Side-chain changes in a nanobody designed against E. coli YeiR

Target, the CobW C-terminal domain of the Escherichia coli zinc chaperone YeiR: CGWIFDADTVFDTIGILEWARLAPVERVKGVLRIPEGLVRINRQGDDLHIETQNVAPPDSRIELISSSEADWNALQSALLK

Starting binder, a 119-residue nanobody (VHH): ELQLVESGGGLVQAGGSLTVSCAASGDVDIIYVMGWSRQAPGKERELVAEINRGGRAKYADTVKGRFTISRDNAKNTLYLQMNSLKPEDTAMYYCAAAEHIGGRLTLHWGQGTQVTVSG

Predicted structure:
Amino acid sequence: CGWIFDADTVFDTIGILEWARLAPVERVKGVLRIPEGLVRINRQGDDLHIETQNVAPPDSRIELISSSEADWNALQSALLK
Amino acid sequence: ELQLVESGGGLVQAGGSLTVSCAASGDVDIIYVMGWSRQAPGKERELVAEINRGGRAKYADTVKGRFTISRDNAKNTLYLQMNSLKPEDTAMYYCAAAEHIGGRLTLHWGQGTQVTVSG
Repeated sequence: CGWIFDADTVFDTIGILEWARLAPVERVKGVLRIPEGLVRINRQGDDLHIETQNVAPPDSRIELISSSEADWNALQSALLK
Repeated sequence: ELQLVESGGGLVQAGGSLTVSCAASGDVDIIYVMGWSRQAPGKERELVAEINRGGRAKYADTVKGRFTISRDNAKNTLYLQMNSLKPEDTAMYYCAAAEHIGGRLTLHWGQGTQVTVSG
């Protein structure tokens, strides 16, 4: 599953870190806009790696992988909160 | 390492006010963004508010106009002033911080402080 959010969507920094850590999926990969620039997320299982840069991306992109059935709408709604 | 200790939780009646505090110690110079998250029994953890180094704050829609986040950089202390409290604000409130080391961010949570709103 994957999503693209336009430049008008700016994520809360702590919020997306918590979301990426707690999302019930096997893999998260993406680049997301935050107020200070961007975060680059790469999670495999419980192994979460997050980098930041002081450069705003043109859009936000995220990919999720789950071997079991996931409620993708609930996950997206939690991310956008 | 970085340590976060919350305090100030308690029992308060609906409509009341309460301030919770978070004392940061250890490697405090690497703190990038701080915030408050909460978790009620049987519910998922949710971000309540966050504040960056420059003082720019953002709030969850459920608390806008009622809660104020602030930080005192001289004391390395984060505050959450909660006004017009409702029973649905009952939760364990956790201090959260994003540390920045060498381009990486690491999320930390404190132990939490319980806020209970009755009535």

The site centred on a target helix carrying Thr13, Ile14, Gly15, Leu17 and Glu18. Around it lay a target strand running from Leu48 to Thr52 and two loops, Val10 to Asp12 and Ile34 to Glu36. The surface thus offered hydrophobic side chains, several acidic groups and backbone available for hydrogen bonding. Numbering is sequential along each chain and follows no antibody scheme.

All structures and effects on binding described here came from computational prediction, and none was measured in a laboratory. Each variant was built on the running best, which at first was the starting binder.

1. Under Arg104 to Pro and Leu107 to Val, both in CDR3, predicted affinity fell steeply. Arg104 had rested against target His49, while Leu107 had covered target Ile14, Leu17 and Glu18 and made a backbone hydrogen bond to target Arg21. The variant could not be placed reliably on the target. Proline may have distorted the stretch of CDR3 that paired with the target strand, and valine may have been too short to cover the helix, but their effects could not be separated. Neither was kept.

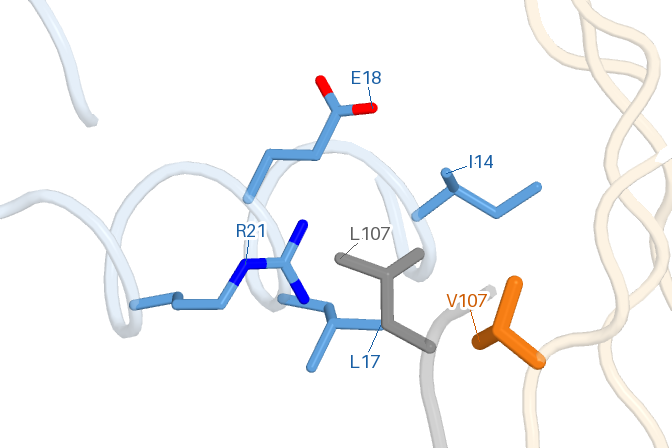
Binder Leu107 to Val, with the old side chain in gray, the new one in orange, and target Ile14, Leu17, Glu18 and Arg21 in blue. Throughout, dashed lines are the polar contacts of just the one model drawn; the description keeps to bonds found in a majority of the models.

2. Tyr32 to Phe and Val33 to Ile in CDR1, with Lys58 to Arg in CDR2, had little consequence for predicted complex formation. Tyr32 had contacted target Thr13 and Glu36, whereas Phe lay against target Ile34, Glu36 and Thr52. Ile33 met target Thr13 and Ile14, as valine had. Arg58 preserved the salt bridge to target Asp12 and also reached target Pro35 and the Val10 backbone. The added contacts brought no net benefit, so the starting binder stayed.

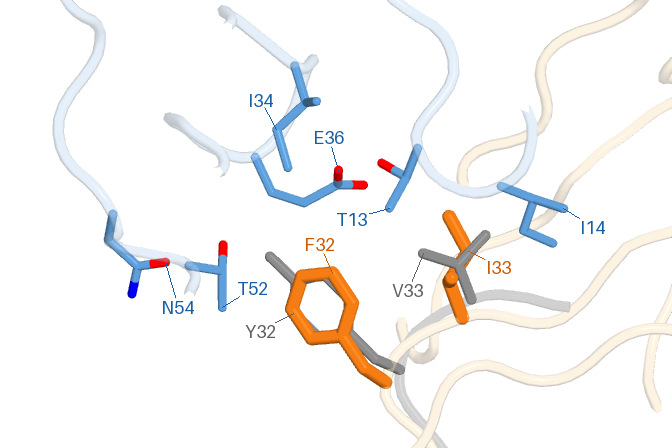
Binder Tyr32 to Phe and Val33 to Ile, near target Thr13, Ile14, Ile34, Glu36 and Thr52.

3. When the binder carried Tyr32 to Phe, Arg56 to Ile and Gly103 to Thr, it was predicted to bind less strongly. Phe32 added contacts with target Ile34 and Thr52. In CDR2, however, Ile56 gave up arginine's salt bridge to target Glu36 and only grazed target Pro35. In CDR3, Thr103 lost glycine's backbone hydrogen bond to target Thr52. Either loss could have contributed, and the variant was dropped.

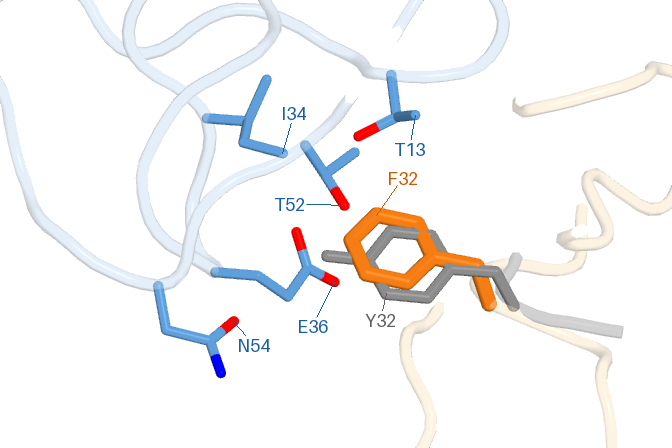
Binder Tyr32 to Phe, among target Thr13, Ile34, Glu36 and Thr52.

4. In the presence of Glu50 to His in CDR2, modelled binding appeared greatly diminished. Glu50 had sat close to the like charge of target Asp12, but it had also hydrogen-bonded to the backbone of target Thr13 and Ile14. A carboxylate suits the exposed backbone NH groups at the start of a helix, and histidine probably could not reproduce that arrangement. No dependable complex emerged, and Glu50 stayed.

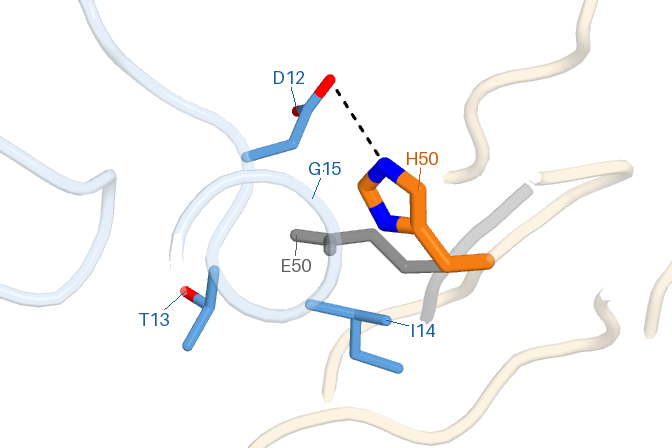
Binder Glu50 to His, beside target Asp12, Thr13, Ile14 and Gly15.

5. Tyr32 to Phe, Ala98 to Val and Gly103 to Thr were worth a look, because together they left predicted binding about level. Phe32 again reached target Ile34, and in CDR3 Val98 settled against target Leu17, which alanine had only brushed. Thr103 retained the backbone bond to target Thr52 this time, so threonine did not necessarily break it. The difference from variant 3 could have reflected keeping Arg56, adding Val98, or both. The running best was unchanged.

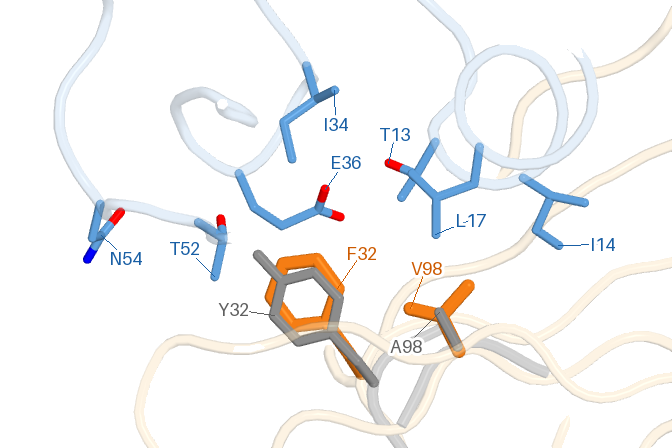
Binder Tyr32 to Phe and Ala98 to Val, with target Thr13, Ile14, Leu17, Ile34 and Glu36.

6. There was reason to expect that Val33 to Met with Glu50 to His made binding much weaker. Both original residues had contacted target Thr13 and Ile14, and the variant had no trustworthy bound arrangement. His50 alone had already caused a large loss, so this said little about methionine. Both replacements were discarded.

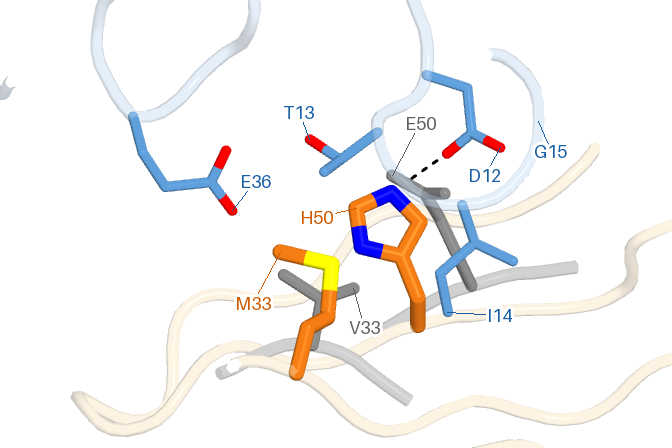
Binder Glu50 to His and Val33 to Met, near target Asp12, Thr13, Ile14 and Glu36.

7. Under Lys58 to Arg, Ala98 to Val and Glu99 to Gln, predicted affinity moved upward. Arg58 kept the salt bridge to target Asp12, hydrogen-bonded to the target Val10 backbone and leaned on target Pro35, a reach that suits its broad guanidinium group. Val98 firmed up the contact with target Leu17. Binder position 99 had no stable contact before or after, although removing a negative charge may have helped near this acidic site. Arg58 and Val98 had each appeared in a neutral variant, so no single replacement could take the credit. All three entered the running best.

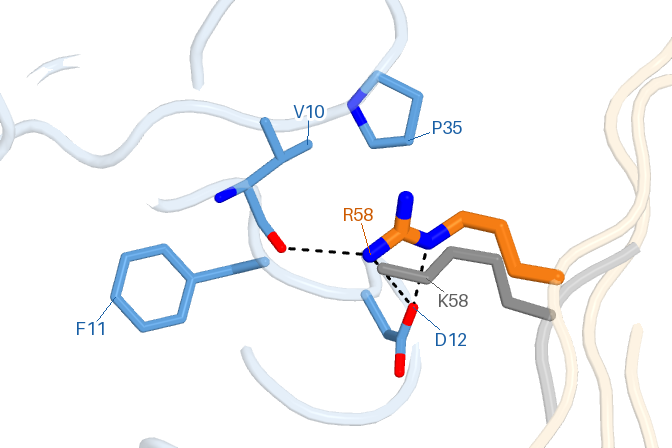
Binder Lys58 to Arg, with target Val10, Phe11, Asp12 and Pro35.

8. For Glu50 to Met with Leu107 to Arg, the computed consequence for complex formation was a large loss. The new contacts could not be assigned with confidence. Methionine lacks the carboxylate that had bonded to the backbone of target Thr13 and Ile14, and arginine put a charge where leucine had covered target Ile14 and Leu17. Either might have been enough, and neither was carried forward.

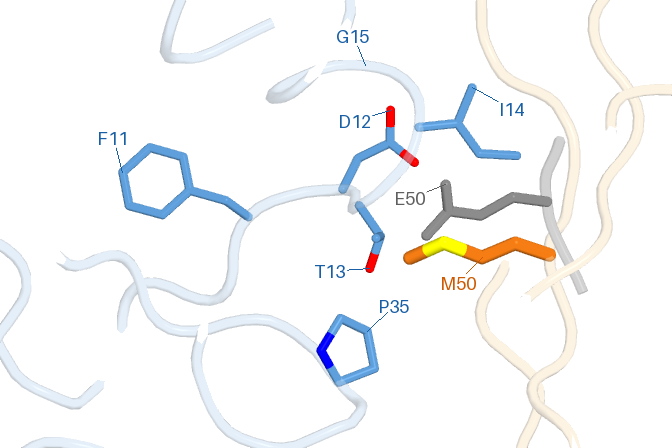
Binder Glu50 to Met, beside target Asp12, Thr13, Ile14 and Gly15.

9. When edited by Arg56 to His, the binder was predicted to bind about as strongly. In the running best, Arg56 only skimmed target Pro35 and was not paired with target Glu36. Histidine made no lasting contact, so there had apparently been little to lose. Arg56 remained.

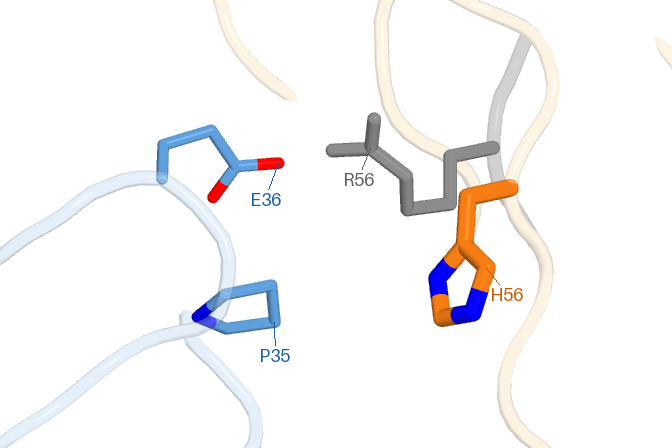
Binder Arg56 to His, near target Pro35 and Glu36.

10. In the presence of Ala96 to Tyr, at the base of CDR3, predicted binding appeared sharply diminished. The alanine methyl group had fitted against target Ile14, and the tyrosine variant gave no reliable docking. The likeliest reading was that the space could not hold a large aromatic ring. Alanine was retained.

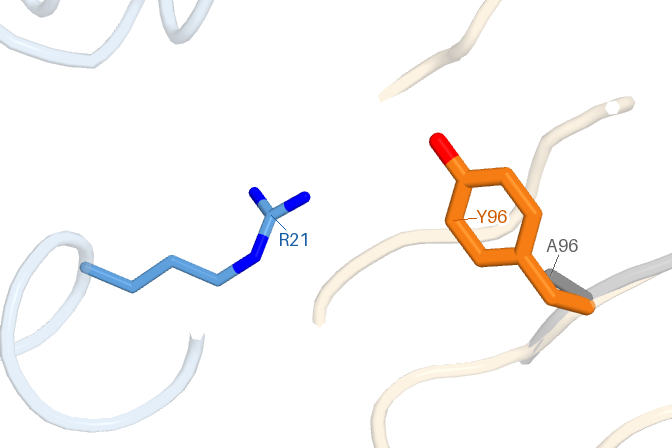
Binder Ala96 to Tyr, with the old binder laid onto the new pose and target Arg21 drawn.

11. Arg104 to Tyr and Leu107 to Lys were worth a look, because together they severely impaired modelled binding. Arg104 had lain against target His49 and hydrogen-bonded to it, while Leu107 had covered the target helix. No convincing complex was obtained, and the pair was dropped. Val, Arg and Lys at binder position 107 had all accompanied large losses, suggesting a need for leucine's size and hydrophobicity, though each came with a second replacement.

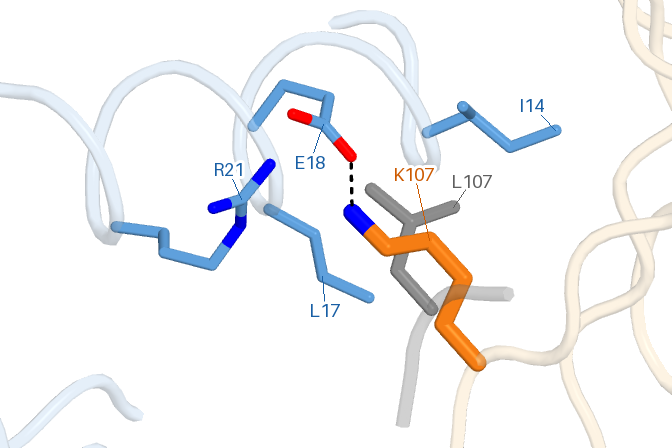
Binder Leu107 to Lys, with target Ile14, Leu17, Glu18 and Arg21.

12. There was reason to expect that Tyr32 to Phe with Val33 to Ile made binding stronger. Phe32 gave up tyrosine's hydrogen bond to target Thr52, stayed against target Glu36 and gained target Thr13 and Ile34. Ile33 brought a larger side chain to target Thr13 and Ile14. Closer nonpolar packing was a plausible cause, but the same pair had been part of the neutral variant 2, and the contacts did not explain the difference. Both replacements joined the running best.

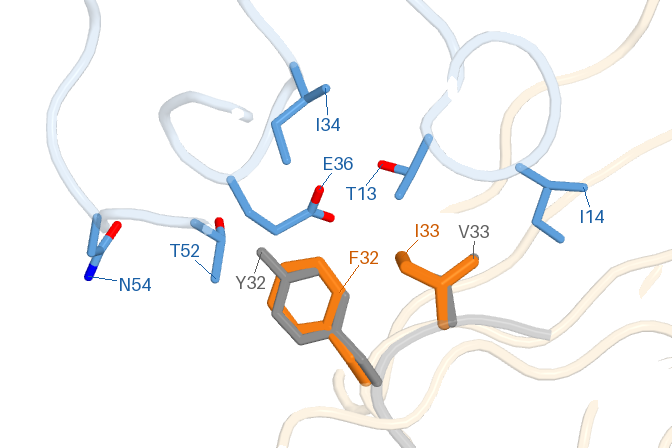
Binder Tyr32 to Phe and Val33 to Ile, among target Thr13, Ile14, Ile34, Glu36 and Thr52.

13. Under Ile33 to Val and Arg56 to Thr, predicted affinity hardly moved. Valine still met target Thr13 and Ile14. Arg56 had by then regained its salt bridge to target Glu36 and rested on target Pro35, and threonine did neither. Contacts gained elsewhere, including a salt bridge from binder Arg45 to target Glu18, may have compensated. The running best kept Ile33 and Arg56.

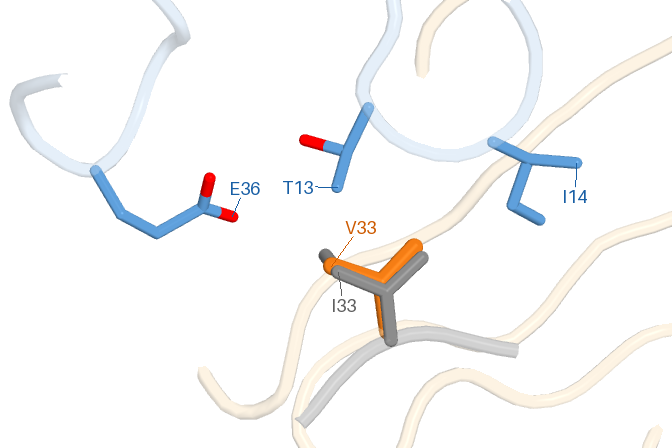
Binder Ile33 to Val, near target Thr13, Ile14 and Glu36.

14. For His100 to Asn in CDR3, the computed consequence for complex formation was a gain. Histidine had pressed against target Thr52, whereas the smaller asparagine scarcely reached it. No new contact accounted for the result, although the loop may have sat more comfortably without the ring. Asn100 was kept.

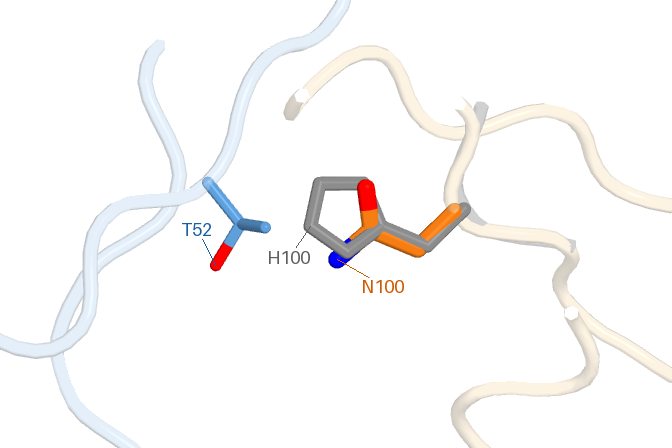
Binder His100 to Asn, beside target Thr52.

Variant 14 was the overall best, with predicted binding far better than that of the starting binder. It carried Tyr32 to Phe, Val33 to Ile, Lys58 to Arg, Ala98 to Val, Glu99 to Gln and His100 to Asn.

Final binder: ELQLVESGGGLVQAGGSLTVSCAASGDVDIIFIMGWSRQAPGKERELVAEINRGGRARYADTVKGRFTISRDNAKNTLYLQMNSLKPEDTAMYYCAAVQNIGGRLTLHWGQGTQVTVSG

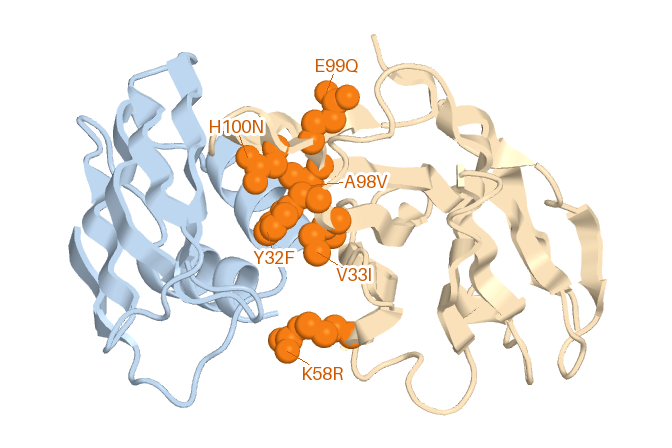
The whole final complex, with the target in pale blue, the binder in pale orange and the side chains that differ from the start as orange spheres.

Against this target, the predictions favored a binder that capped the start of the helix and covered its hydrophobic face. That meant Glu at binder position 50 for the backbone of target Thr13 and Ile14, a small Ala96 against target Ile14, and aliphatic Val98, Leu105 and Leu107 around target Leu17. Binder Gly103 and Leu105 also paired their backbones with target Thr52 and Ile50.

Around that core, the favored binder had nonpolar Phe32 and Ile33, Arg58 facing target Asp12, and neutral Gln99, all supported only in combinations, plus Asn100, which helped as a single replacement. Binder position 56 tolerated His or Thr, although Ile appeared in a variant predicted to bind less well. The predictions argued most directly against replacing binder Glu50, despite its acidic neighbor, and against a bulky ring at position 96. They also discouraged shortening or charging binder Leu107 and replacing Arg104, though those changes were never tested alone.